The starting design is a 91-residue helical minibinder that lays its first two helices against a GntR family transcriptional regulator from Mycobacteriales.

Target sequence: MAPNKSTQAYDVLERMIIFQDIQAGVMVSEAELMEKSGFGRTPLREALQRLSRDNLVQVVPRRGILVPPISVEAQFKLLETRRPLEELAATLAATRARPEQQAAALQRASEFKNFTERDLHELERVLRAGHELVAKSTQNQFLENAMAPLQGLSRRFWFAHLRSDPDDVAIAIDRHGELLTAIGEQDQERAIAAARSLIDYLTEFAYASVKVPA

Starting binder: SRRARRRAVRELRRFLYVAAHGPLRNPHVVRAGLRFLYRRFRRIDSPRARRFARRLRRALERSDTFDDLRRALDRILDDADDDDLLAVLAA

Binder helix 1 meets target Val72, Glu73, Phe76 and Tyr207, while helix 2 runs along target Thr203, Glu204, Tyr207 and Ala208. Helices 1 and 5 both touch the target's tail, Val210 to Pro213. All structures and binding outcomes here are predictions, with no experiment behind them.

Following p.Ser1Leu/p.Arg40Met, predicted binding is reduced, so the starting design remains the incumbent. Leu1 rests on target Pro213, while Met40 trades a glancing contact with target Ala208 for one with Arg163. Binder Val29 and Arg35 lose packing on target Phe76 and Glu204, which may outweigh the gain at the tail.

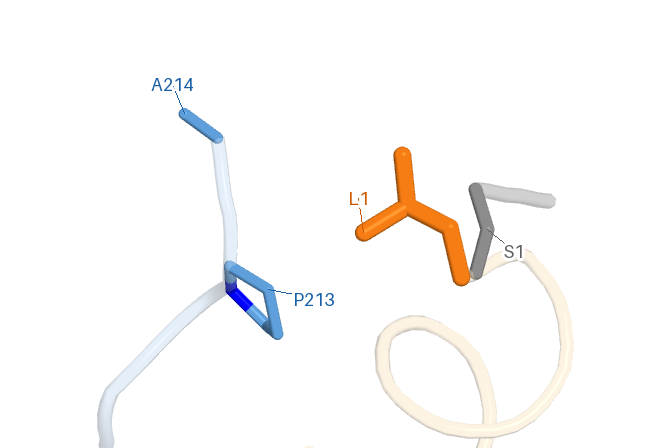
The p.Ser1Leu site beside target Pro213 and Ala214, with the old side chain gray, the new one orange and target residues blue. Only one of the repeated predictions is pictured each time, with dashes for its possible hydrogen bonds; the text counts only contacts that most of the models share.

Honestly, the p.Ala19Phe mutant looks like a wash in the model, and is not kept. Ala19 only grazes target Tyr207, whereas the new ring reaches Phe76. Binder Val29 loses both residues, including its backbone hydrogen bond to Tyr207, so one contact seems to replace others.

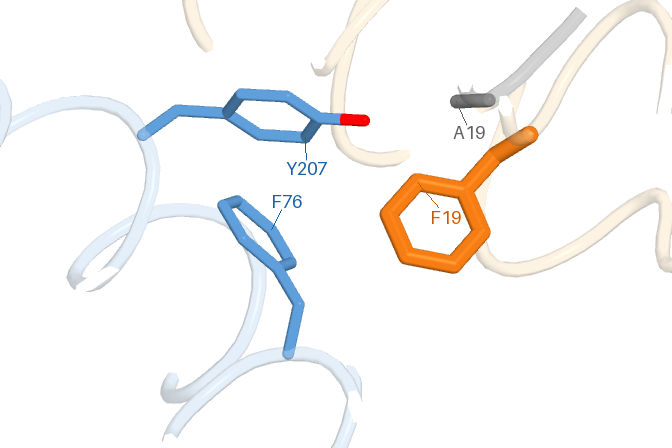
The p.Ala19Phe site with target Phe76 and Tyr207.

Versus the incumbent, p.Asn26Asp/p.Leu89Ile is predicted to bind better, and takes its place. Ile89 keeps target Val210 and exchanges Val212 for Lys211, while binder Glu11 and Leu24 gain packing on target Val210 and Phe76. Asp26 puts a like charge near target Glu80, hardly an obvious benefit. I suspect the repacking helps, but cannot separate the two mutations.

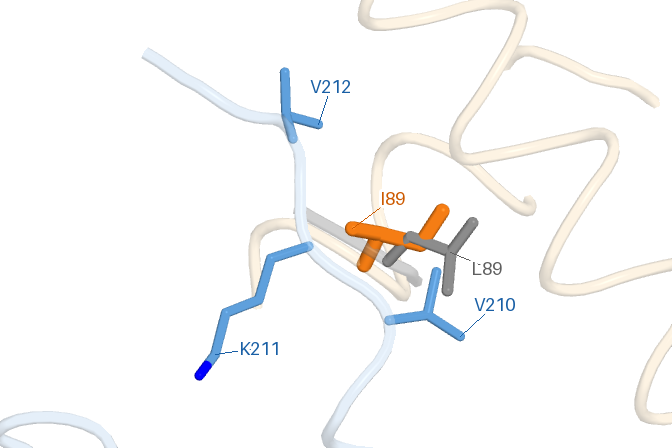
The p.Leu89Ile site with target Val210, Lys211 and Val212.

Variant p.Ala19Leu is computed to lower affinity sharply, and is dropped. Leu19 packs against target Phe76 and Tyr207, but binder Phe15 loses Tyr207 and Leu24 shifts from Phe76 to Glu80. Leucine may disturb its neighbors, though bulk alone is no explanation, since phenylalanine is tolerated in the starting design.

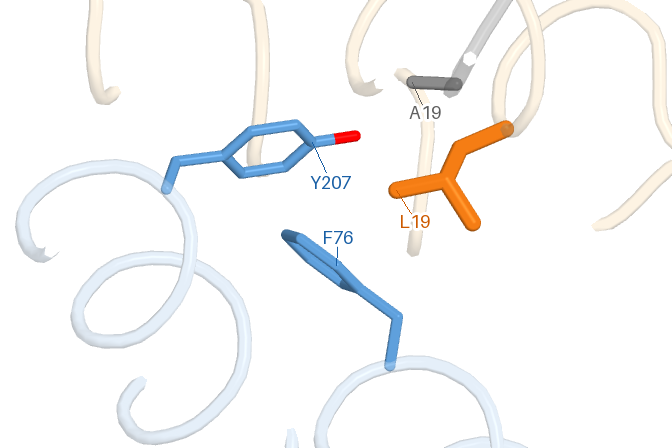
The p.Ala19Leu site with target Phe76 and Tyr207.

Should p.Ala32Gly be made, recognition of the target is expected to stay about the same, so the incumbent stands. Removing the methyl group loosens contact with target Thr203 and Glu204, while binder Arg43 gains a salt bridge to target Asp167. Either the bridge compensates or the methyl contributes little.

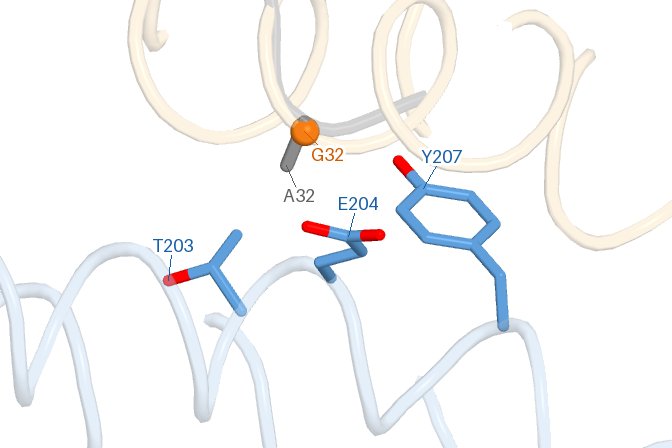
The p.Ala32Gly site with target Thr203, Glu204 and Tyr207.

With p.Ala19Tyr/p.Phe36Trp, predicted binding falls steeply, and the candidate is discarded. Phe36 in the incumbent lies on target Tyr207 and Ala208, and Ala19 is also near Tyr207. Enlarging both could crowd that ring, but the model cannot place this binder reliably, leaving no contacts to interpret.

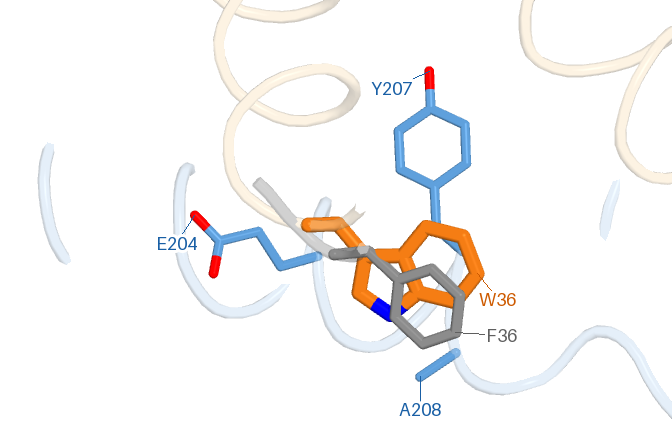
The p.Phe36Trp site with target Glu204, Tyr207 and Ala208.

The p.Ala8Leu mutant looks like a big step backward in the prediction, and is set aside. Alanine sits lightly against the target's tail; leucine presses on Lys211 and Val212, and binder Arg5 loses its hold on Val212. The larger side chain probably displaces the tail.

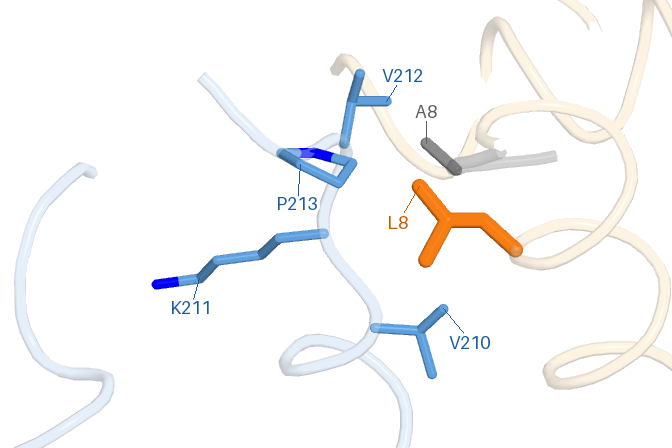
The p.Ala8Leu site with target Val210, Lys211, Val212 and Pro213.

Against the incumbent, p.Ala32Val binds better in the model, and is carried forward. Valine keeps alanine's contacts with target Thr203 and Glu204 and extends to Asp200 and Tyr207. Binder Phe15 also gains packing on target Phe76. The two extra methyl groups seem to fill a shallow hollow along the target helix.

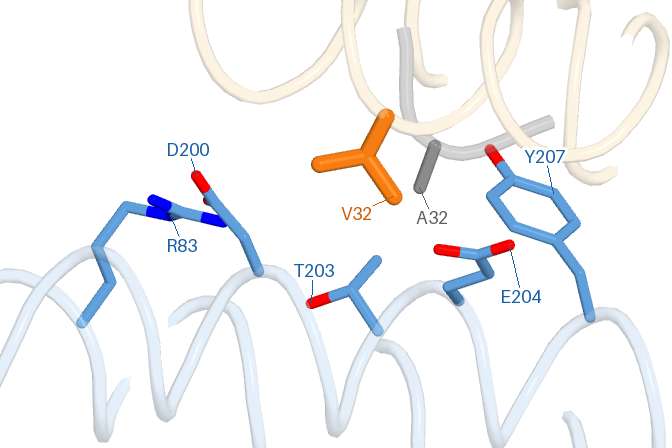
The p.Ala32Val site with target Arg83, Asp200, Thr203, Glu204 and Tyr207.

Variant p.Leu16Ile/p.Val32Leu comes out as strongly affinity-lowering in the prediction, and is rejected. Ile16 still touches target Tyr207, but Leu32 and binder Phe15 no longer pack on it. New polar contacts to target Asp200 and Glu204 do not rescue the design. Leucine may overfill the hollow, although branching at position 16 could equally be responsible.

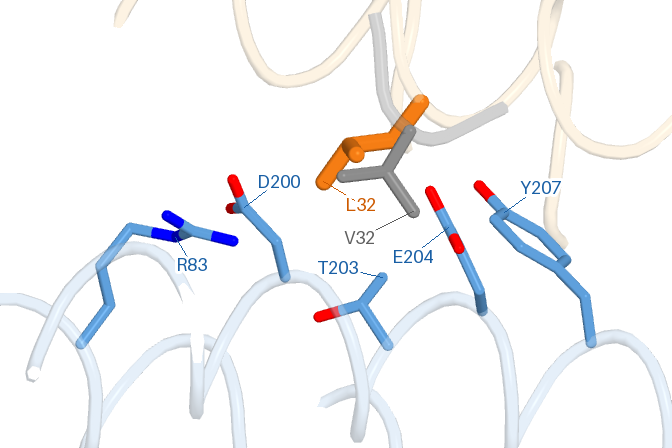
The p.Val32Leu site with target Arg83, Asp200, Thr203, Glu204 and Tyr207.

Should p.Val32Ala/p.Ile89Leu be made, predicted recognition deteriorates badly, so Val32 and Ile89 stay. Both mutations restore starting residues: Ala32 gives up target Asp200, and Leu89 returns from Lys211 to Val212. Binder Phe15 also loses packing on target Glu73 and Phe76. This fits the earlier gain from valine, without telling us what each reversal costs.

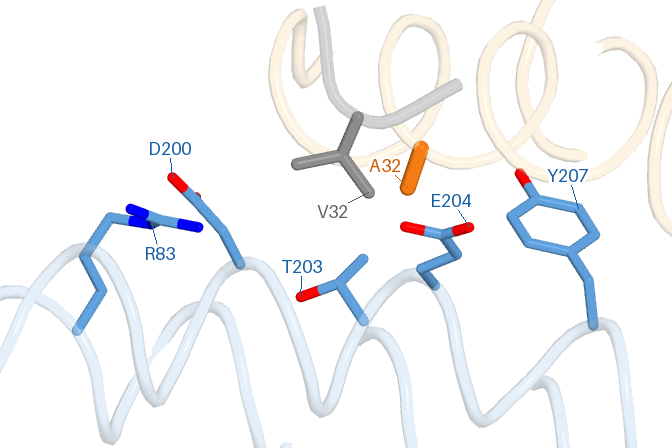
The p.Val32Ala site with target Arg83, Asp200, Thr203, Glu204 and Tyr207.

Following p.Asp26Gln/p.Ile89Leu, modelled binding is reduced, and the incumbent holds. Asp26 just brushes target Arg83, whereas Gln26 finds no lasting partner; Leu89 again takes Val212 over Lys211. Both candidates that restore Leu89 fare worse, which hints at a preference for isoleucine, though each carries a second mutation.

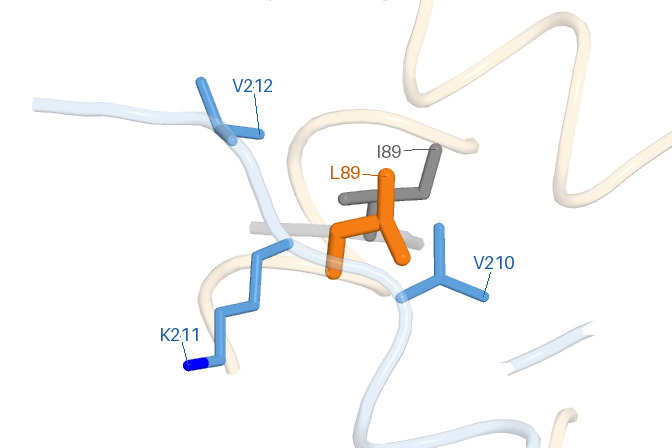
The p.Ile89Leu site with target Val210, Lys211 and Val212.

Frankly, the p.Phe15Leu/p.His28Asp mutant looks like an improvement in the model, and becomes the incumbent. Leu15 keeps target Phe76 and Tyr207 but gives up Val72, Glu73 and Val210, while binder Leu12 now reaches Tyr207. Asp28 only skims target Arg83, though its charge should suit that neighbor better than histidine does. Either closer seating around Tyr207 or electrostatics could explain the gain.

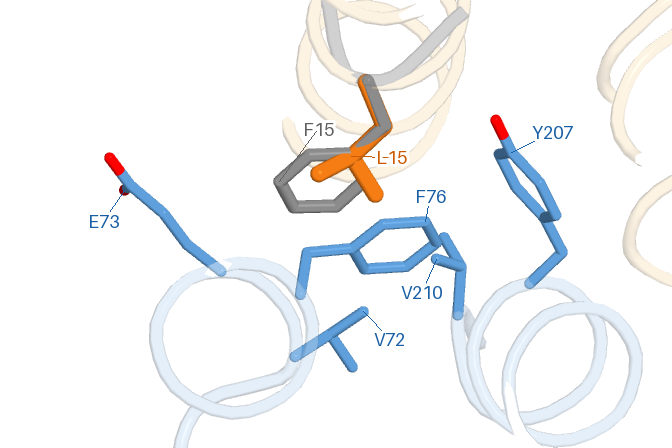
The p.Phe15Leu site with target Val72, Glu73, Phe76, Tyr207 and Val210.

Compared with the incumbent, p.Ala8Ile is predicted to bind worse, and is not adopted. Ala8 now packs on target Val212; isoleucine contacts Lys211 and Pro213 instead, and binder Arg5 loses Val212. The same loss accompanies leucine, suggesting that this position needs to stay small.

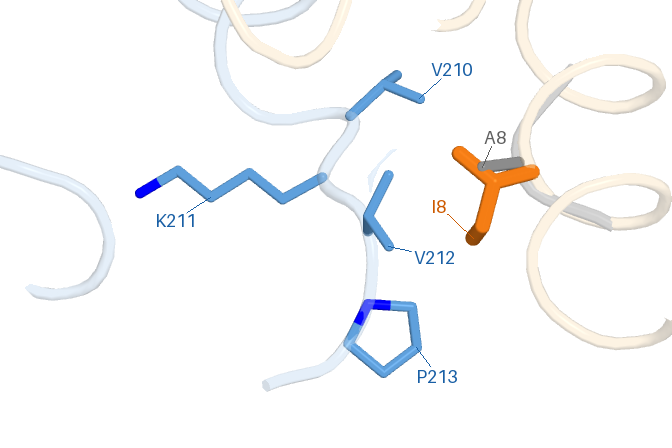
The p.Ala8Ile site with target Val210, Lys211, Val212 and Pro213.

Variant p.Arg5Met/p.Arg39Tyr is computed to weaken affinity greatly, and is dropped. Met5 preserves the packing on target Val212, but Tyr39 has no stable partner where arginine pairs with target Glu204. Binder Leu12 also loses target Tyr207. The missing salt bridge is my main suspect, though it is not tested alone.

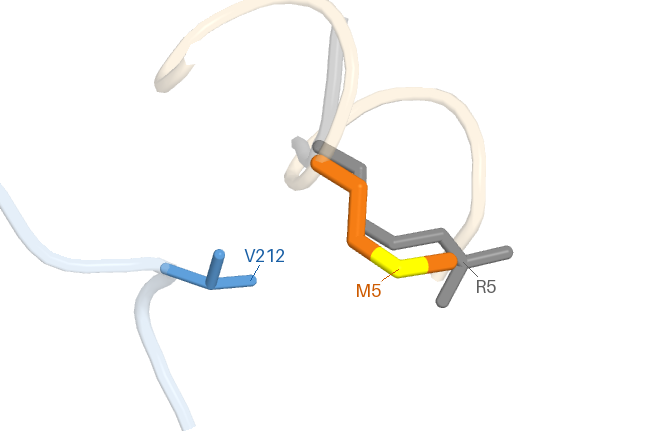
The p.Arg5Met site with target Val212.

If p.Leu15Tyr is made, predicted recognition continues essentially unaltered, and leucine is retained. Tyrosine keeps target Phe76 and Tyr207, recovers Val72, Glu73 and Val210, and hydrogen-bonds to the Glu73 backbone. The wider footprint brings no clear advantage, perhaps because the shared contacts with the two target rings matter most.

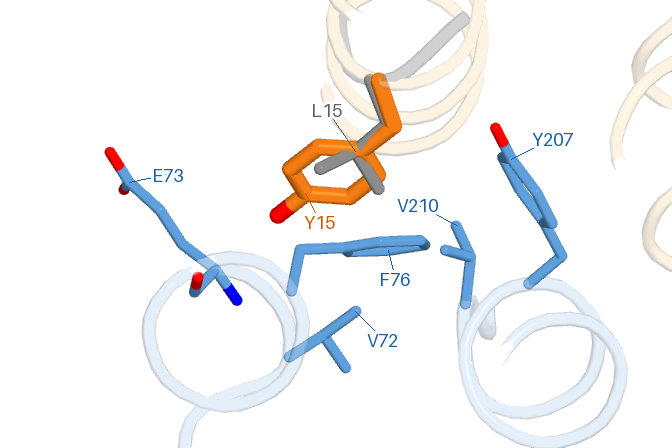
The p.Leu15Tyr site with target Val72, Glu73, Phe76, Tyr207 and Val210.

Following p.Arg5Lys/p.Arg35Tyr, predicted binding is greatly reduced, and the incumbent stays. Lys5 still lies on target Val212 and Tyr35 on Glu204, but tyrosine cannot make arginine's salt bridge. Binder Leu12 again leaves target Tyr207, and a new bridge from Asp28 to target Arg83 does not compensate. Charge pairing at Glu204 looks important, with the caveat that Arg5 changes too.

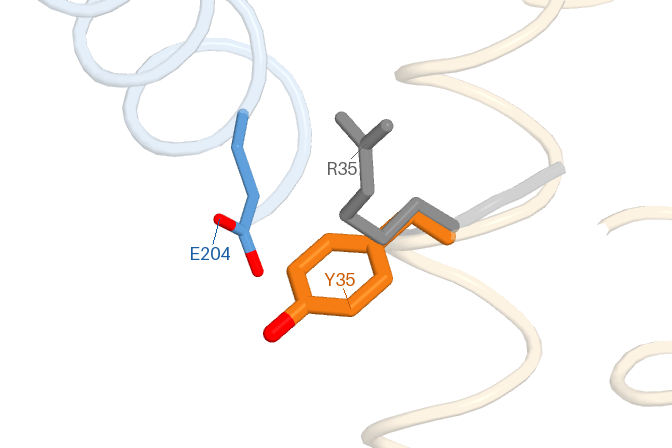
The p.Arg35Tyr site with target Glu204.

The p.Arg40Met/p.Leu86Trp mutant looks like a major setback in the model, and is not kept. Met40 loses arginine's packing on target Ala208. Trp86 settles on target Val212, which leucine hardly reaches, while binder Arg5, Ala8 and Ile89 lose contacts with the tail. Tryptophan may push the tail aside, but Met40 appears in an earlier weaker candidate and could share the blame.

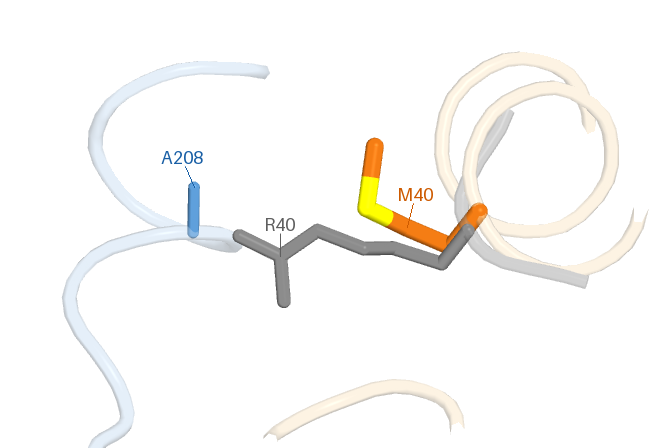
The p.Arg40Met site with target Ala208.

The best design overall is therefore p.Phe15Leu/p.Asn26Asp/p.His28Asp/p.Ala32Val/p.Leu89Ile, predicted to bind far better than the start and to form a confidently modelled interface.

Final binder: SRRARRRAVRELRRLLYVAAHGPLRDPDVVRVGLRFLYRRFRRIDSPRARRFARRLRRALERSDTFDDLRRALDRILDDADDDDLLAVIAA

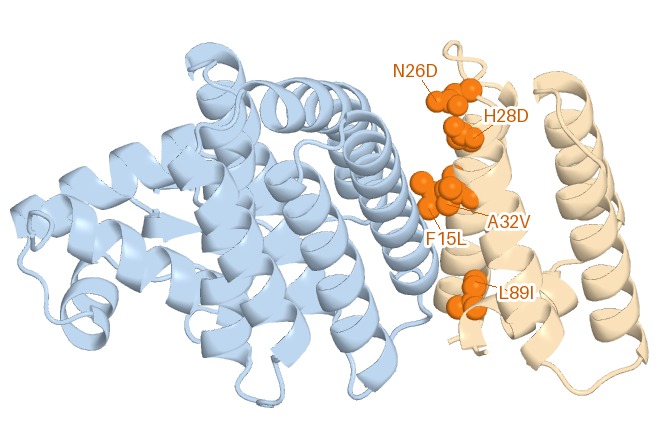
The whole final complex, with the target pale blue, the binder pale orange and side chains that differ from the start as orange spheres.

The predictions favor a binder that surrounds target Tyr207 with hydrophobic side chains at positions 12, 15, 16, 32 and 36. Position 15 also covers target Phe76, and leucine or tyrosine serves. Valine at 32, fitted against target Asp200, Thr203 and Glu204, is the clearest single gain. Arginines at 35 and 39 pair with target Glu204, and both candidates that replace one fare much worse; binder Arg14 similarly pairs with target Glu73. Asp26 and Asp28 accompany improvements, but their own contributions remain uncertain.

At the target's tail, the models prefer Ala8 and probably Ile89, with Arg5 left resting on Val212. They argue against extra bulk at position 8 and, less certainly, at 86, and find no benefit in enlarging Ala19. On this surface, a new contact is seldom predicted to help when it unseats the packing around Tyr207 or Val212.